How can a small helical protein grip a surface that is mostly polar? This site on ribonuclease H from the Patescibacteria group mixes charged and hydrogen-bonding groups with a few hydrophobic side chains, and a binder must compensate for the water it displaces. All structures and binding changes here are computed rather than measured, reflecting how a structure prediction rates each variant's interface.

Target sequence: MKINQVLYVYTDGGARGNPGPAAIGVVISKAHNEQDGSIITRFGRRVGETTNNVAEYRAVIAALEFIATQKLPCQRINFFLDSQLVVSQLTGEFKIKQPHLRTLVDSVHALVRRLGTEVSFTHVSRSRNKHADELVNQALDDPDMTASA

Starting 64-residue minibinder: QNELMDVFSEREQNAIIELFEEMQAAGYSIEGWEGELAEYADMFTDEQEKPFYRLFEEFLRAQQ

Modelled complex:
Amino acid sequence: MKINQVLYVYTDGGARGNPGPAAIGVVISKAHNEQDGSIITRFGRRVGETTNNVAEYRAVIAALEFIATQKLPCQRINFFLDSQLVVSQLTGEFKIKQPHLRTLVDSVHALVRRLGTEVSFTHVSRSRNKHADELVNQALDDPDMTASA
Amino acid sequence: QNELMDVFSEREQNAIIELFEEMQAAGYSIEGWEGELAEYADMFTDEQEKPFYRLFEEFLRAQQ
């Protein structure tokens, strides 16, 4: 009944303008690298007007909320982001003085605690995050994406 | 001007490079980026802040 499942989650967030129209992209799979048929879900959506860094954090939050809401069985969640700032703030290596970023970090940590699952955050190059980036761009290029969900 | 980078760790340097790459790709406007610059500067010590803003000034000069 219990499965020793590891989830691999690629997220991206971005804005056109800073602040400006922003979107997130999320890919959740059962295997490292999205090359096989292991993708559980992928989604992208607009998140209003905000900054690049806020959008990056909102993508992580959206992925954690999806996992919690869908009750995906897993013993570990490995996140991959192409933002060094966000990864290092989530791991505690970088300071967080801006209140709005602190609020977002606290939200991520609260969701991780509620899930009770081991979670890691790893920086990857932009070229290794192409699918999440494509979802962001698709959402930004089609302003009616939120209406179709 | 690699000397300004010497006060930053490797991960701090990566974050700075990523910021400047984002600004270059978006077609730079200083008014649109002040808030994000502050978010990056907040992770630095007082002694790192001047070198960070000098790196930013050099980046702006290189964009003209």

Each mutant is compared with the parent sequence, the best design up to that point.

## Positions 12 and 40

What does E12Q/Y40R do, with one swap in helix 2 and one in helix 3?

The pair is predicted to destabilize the complex, so the parent sequence stays. Binder Gln12 still rests on target Phe94, while Arg40 keeps the tyrosine's contact with target Leu85 and adds a hydrogen bond to Asn53. A charged group may suit that leucine less well than an aromatic ring, though this mutant cannot separate the swaps.

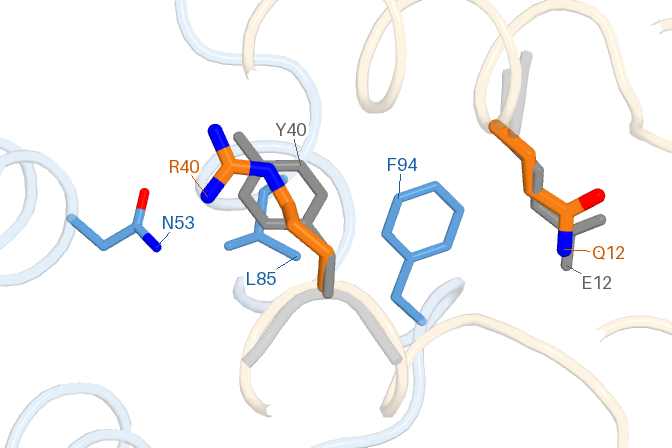
E12Q/Y40R, with old side chains gray, new ones orange, and target Asn53, Leu85 and Phe94 blue. These views use one predicted model apiece and draw its polar contacts as dashes; the text follows the consensus of the predictions, so the two can differ.

## Positions 14 and 22

How does N14Q/E22D fare, lengthening one helix 2 side chain and shortening another?

It is predicted to stabilize the complex and becomes the parent sequence. Binder Gln14 keeps the asparagine's contact with target Gln84 and also reaches His123. Binder Glu22 only grazes target Asn52 and Arg126, whereas Asp22 forms a salt bridge with that arginine. Either gain could contribute.

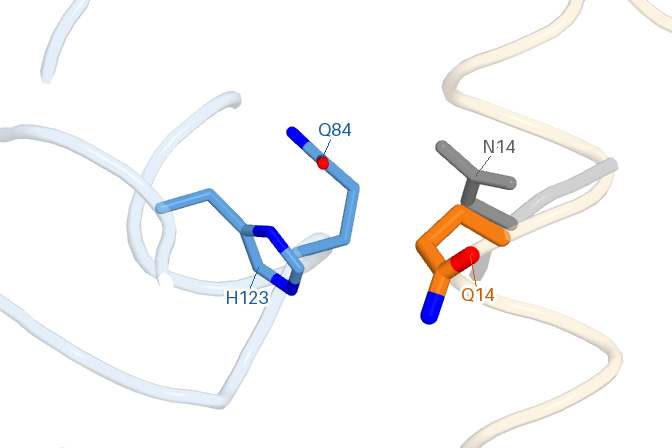
N14Q beside target Gln84 and His123.

## Positions 11 and 45

What follows from R11K/T45D, in helix 2 and a loop?

These swaps are predicted to stabilize the complex, and both carry forward. Like the arginine, binder Lys11 lies against target Gln84, Glu93 and Phe94 and pairs with Glu93's charge. Binder Asp45 turns a glancing contact with target Lys95 into a salt bridge. That is a plausible benefit, but neither swap is tested alone.

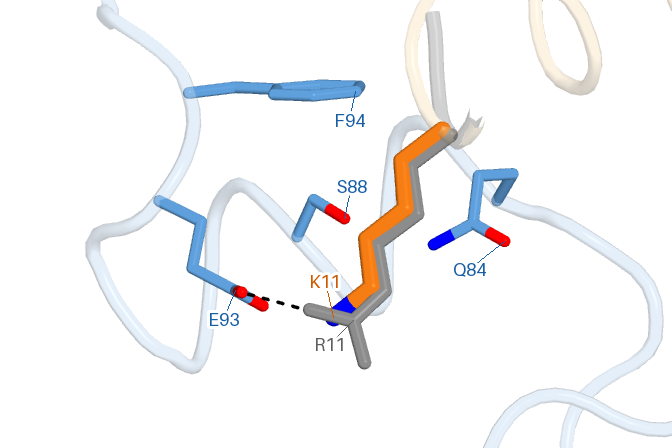
R11K among target Gln84, Ser88, Glu93 and Phe94.

## Position 11

What happens when K11E reverses this charge?

The reversal is predicted to destabilize the complex greatly and is dropped. No reliable binding arrangement emerges. Binder Lys11 pairs with target Glu93, so a glutamate probably replaces attraction with repulsion.

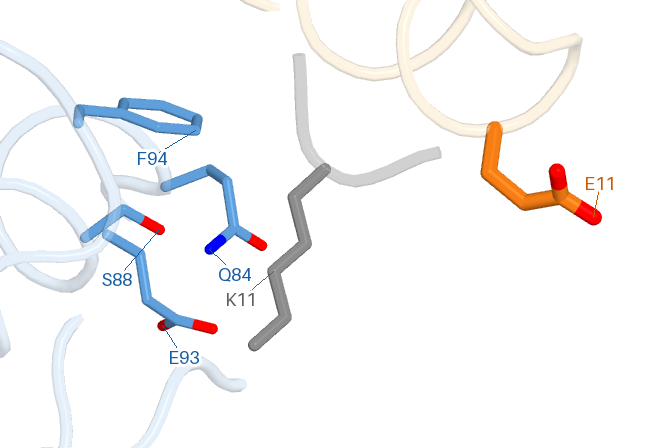
K11E laid onto the earlier design's pose, near target Gln84, Ser88, Glu93 and Phe94.

## Positions 11 and 36

How do the smaller side chains of K11A/E36S compare?

This mutant is predicted to destabilize the complex severely and is discarded. Its position on the target is uncertain. Alanine cannot form the salt bridge to target Glu93, and serine may be too short to keep binder Glu36's hydrogen bond to target Asn18.

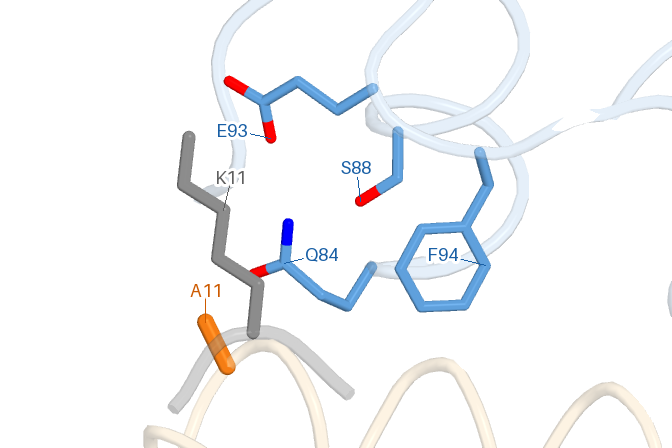
K11A with target Gln84, Ser88, Glu93 and Phe94.

## Position 39

What does E39N, a shorter and neutral residue in helix 3, change?

It is predicted to destabilize the complex and is not kept. Binder Glu39 hydrogen-bonds to target Asn53 and His100 and touches Leu101. Asn39 instead bonds to target Asn52, with a backbone hydrogen bond to Asn53. The shorter reach seems to sacrifice the helix bearing His100 and Leu101.

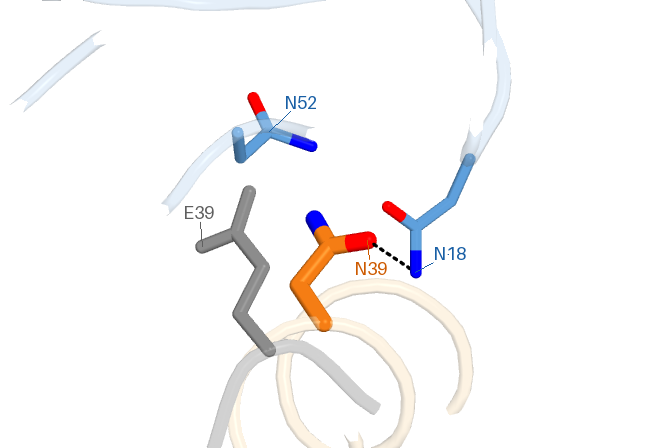
E39N near target Asn18 and Asn52, with the old binder laid onto the new pose.

## Positions 12 and 21

What comes of replacing two helix 2 glutamates through E12V/E21K?

Together they are predicted to destabilize the complex greatly, and neither swap is retained. The mutant cannot be placed with confidence. In the parent sequence, Glu12 touches target Phe94 and Glu21 pairs with target Arg126. Lysine might repel that arginine, while valine tends to fit helices poorly.

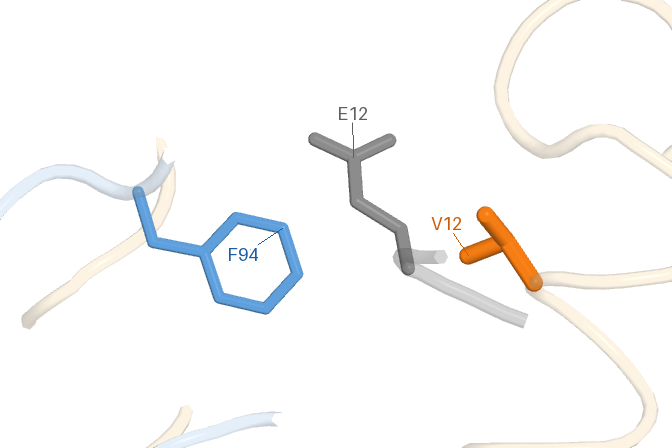
E12V laid onto the earlier design's pose beside target Phe94.

## Position 12

How does E12Q behave by itself?

Alone, it is predicted to stabilize the complex and joins the parent sequence. Both side chains lie against target Phe94, while binder Glu36 gains packing with target Asn52 and binder Glu39 a hydrogen bond to target Thr51. A neutral amide may be easier to bury beside the ring than a carboxylate. This also points to Y40R as the first mutant's liability, although the background differs.

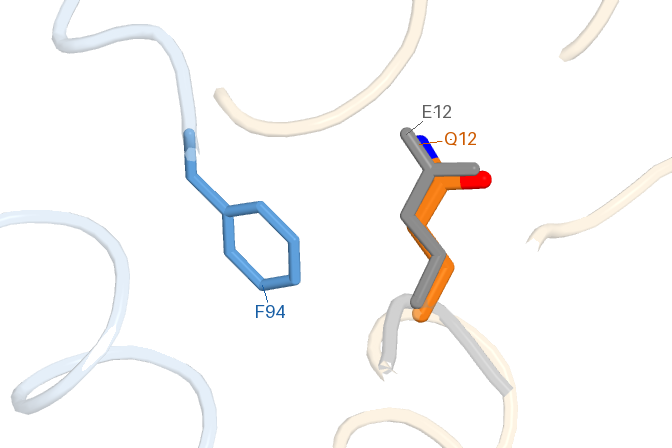
E12Q against target Phe94.

## Position 18, amide

What does the same chemical change do further along helix 2, as E18Q?

Here it is predicted to destabilize the complex, so glutamate stays. Binder Glu18 nestles against target Ser83, Gln84 and Arg126, hydrogen-bonding to His123 and the Gln84 backbone. Gln18 bonds only to the backbones of target Asp82 and Gln84, and binder Glu21 loses its salt bridge to Arg126. Negative charge may help organize this patch.

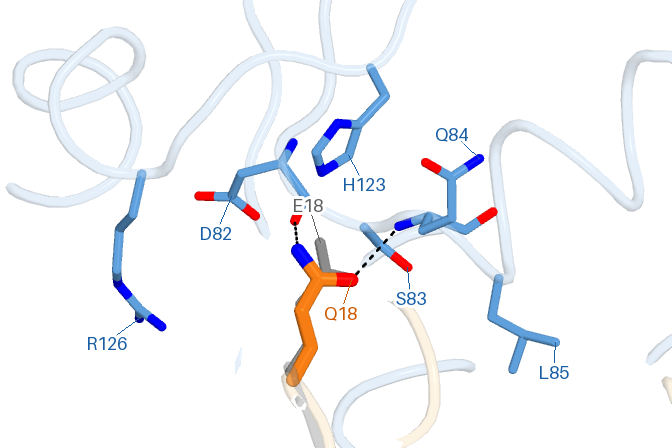
E18Q with target Asp82, Ser83, Gln84, His123 and Arg126.

## Position 18, positive charge

And what about E18R?

Arginine is predicted to destabilize the complex and is set aside. It forms salt bridges with target Asp12, Glu56 and Asp82, but loses the glutamate's bond to target His123 and brings positive charge close to Arg126. Repulsion and the cost of stripping water from charges may outweigh the new pairings.

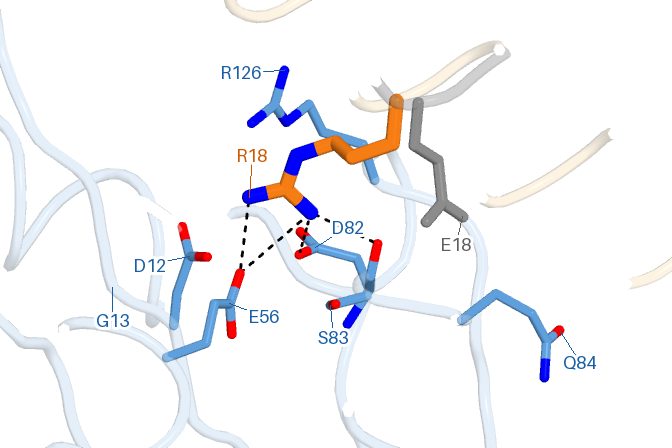
E18R among target Asp12, Glu56, Asp82 and Arg126.

## Positions 14 and 39

What is the effect of Q14S/E39H, which alters both main contact helices?

The combination is predicted to destabilize the complex markedly and goes no further. Binder Ser14 keeps target Gln84 but loses His123. Binder His39 preserves hydrogen bonds to target Asn53 and His100 but gives up Thr51, and binder Glu36 lets go of target Asn52. These scattered losses may add up.

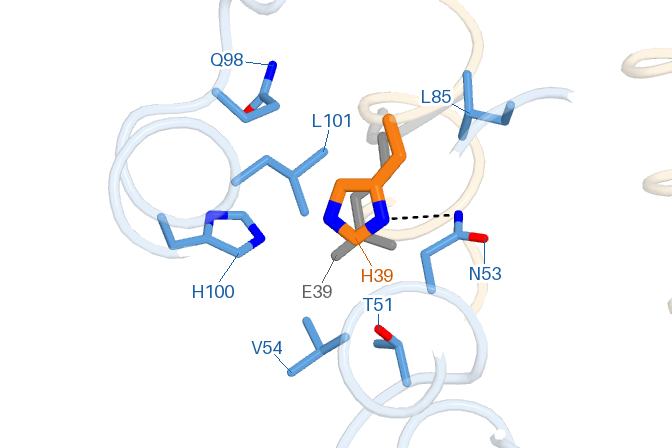
E39H near target Thr51, Asn53, Gln98, His100 and Leu101.

## Positions 15 and 40

How does the interface respond to A15T/Y40M?

These swaps are predicted to destabilize the complex strongly, leaving the parent sequence unchanged. Binder Thr15 touches target Leu85 where alanine touches Gln84. Binder Met40 only brushes Leu85 and loses the tyrosine's hydrogen bond to target Asn53. Tyrosine's ring and hydroxyl may suit this mixed surface, though the branched threonine could share the blame.

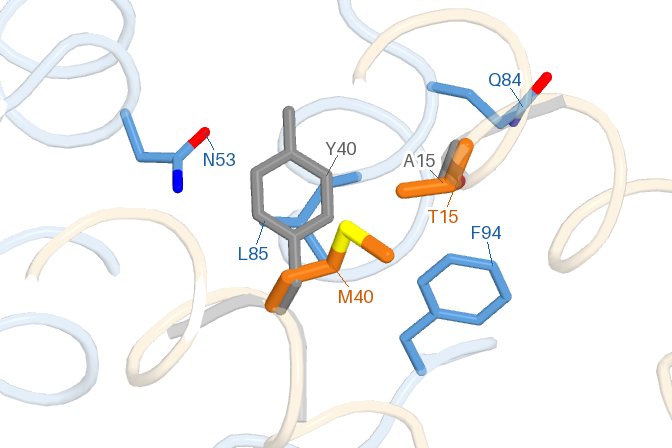
A15T/Y40M with target Asn53, Gln84, Leu85 and Phe94.

## Positions 15 and 36

Where does A15H/E36K lead?

It is predicted to destabilize the complex greatly and is dropped, with no dependable bound structure. Histidine may crowd the spot where binder Ala15 meets target Gln84. Lysine's side chain cannot accept hydrogen bonds, as binder Glu36 can from target Asn18 and Asn52.

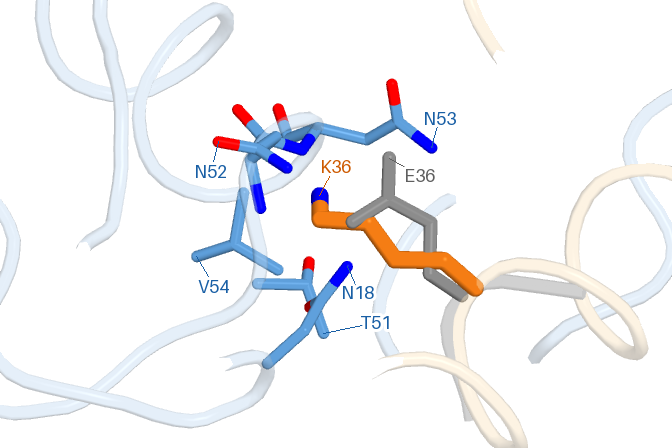
E36K laid onto the earlier design's pose, near target Asn18, Thr51, Asn52 and Asn53.

## Positions 18 and 36

What do the larger side chains of E18W/E36R bring?

This pair is predicted to destabilize the complex severely and is not carried forward. No trustworthy placement is found. Plausibly, tryptophan disrupts the polar contacts around target His123 and Arg126, while arginine fails to replace glutamate at target Asn18 and Asn52.

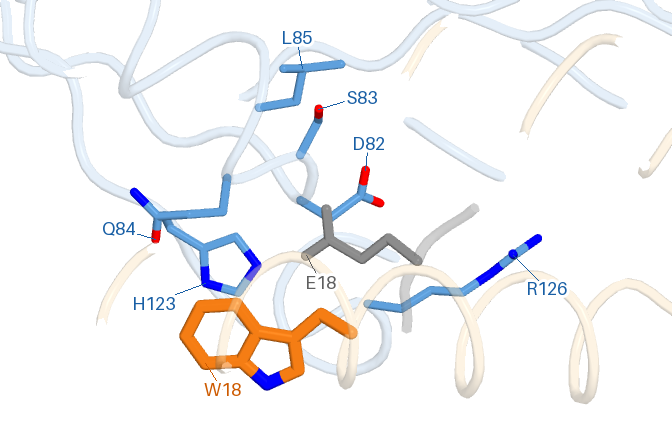
E18W beside target Asp82, Gln84, His123 and Arg126.

## Positions 14 and 18

How do two leucines, Q14L/E18L, perform in helix 2?

They are predicted to destabilize the complex substantially, and the parent sequence stands. Binder Leu14 retains target Gln84 but not His123. Binder Leu18 loses the glutamate's hydrogen bonds and merely skims target Asp82, Gln84 and His123. Hydrocarbon apparently offers this polar patch little.

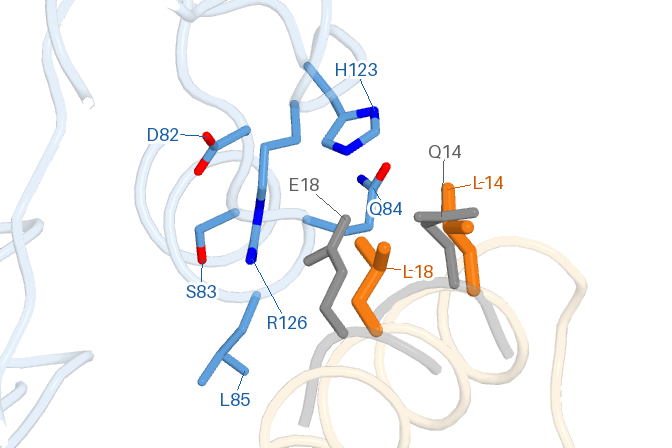
Q14L/E18L with target Asp82, Gln84, His123 and Arg126.

## Positions 36 and 42

What results from E36D/D42T in helix 3?

The mutant is predicted to destabilize the complex greatly and is discarded. Binder Asp36 still touches target Asn18 and bonds to Asn52, but loses hydrogen bonds to Asn18 and the Asn52 backbone. Binder Asp42 spans target Ile96, Lys97 and Gln98, bonding to the latter two backbones, whereas Thr42 only touches Lys97. Both reach and charge may matter.

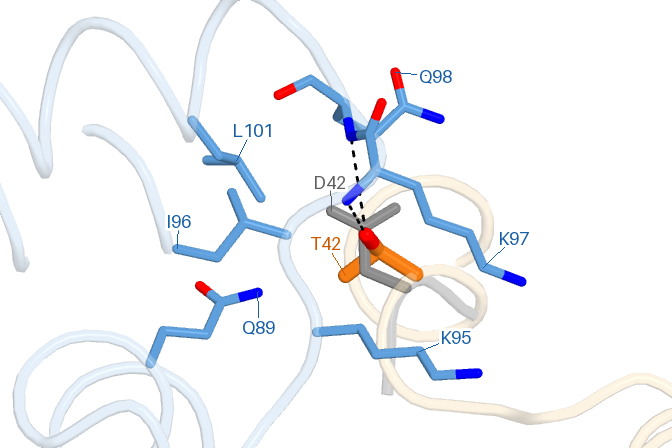
D42T near target Lys95, Ile96, Lys97 and Gln98.

## What this target wants

The best design carries R11K/E12Q/N14Q/E22D/T45D. It is predicted to stabilize the complex greatly relative to the start, with a confidently modelled interface.

Final sequence: QNELMDVFSEKQQQAIIELFEDMQAAGYSIEGWEGELAEYADMFDDEQEKPFYRLFEEFLRAQQ

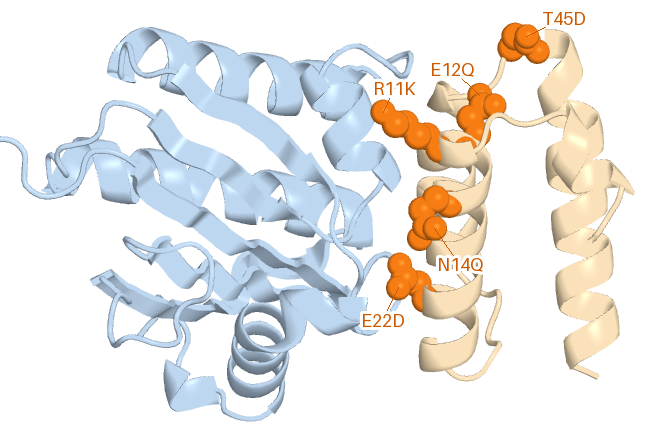
The final complex, with the target pale blue, the binder pale orange and side chains changed from the start as orange spheres.

Along binder helix 2, the predictions favor a positive residue at 11 facing target Glu93, neutral Gln12 against target Phe94, and Gln14 reaching target His123. Binder Glu18 outperforms every replacement tried, and acids at 21 and 22 pair with target Arg126. Small Ala15 seems suitable, though it is never changed alone.

Along helix 3, they favor long carboxylates at 36 and 39 for the target's asparagines and His100, Tyr40 over target Leu85, and Asp42 against the target's loop backbone. Binder Trp33 and Met43 add packing but are untested, and Asp45 is supported only alongside Lys11.

The predictions argue against reversing charges at binder positions 11 and 18, shortening the helix 3 glutamates, or trading hydrogen-bonding side chains for hydrophobic ones. They favor matching each side chain's charge and length to its whole neighborhood over simply adding salt bridges.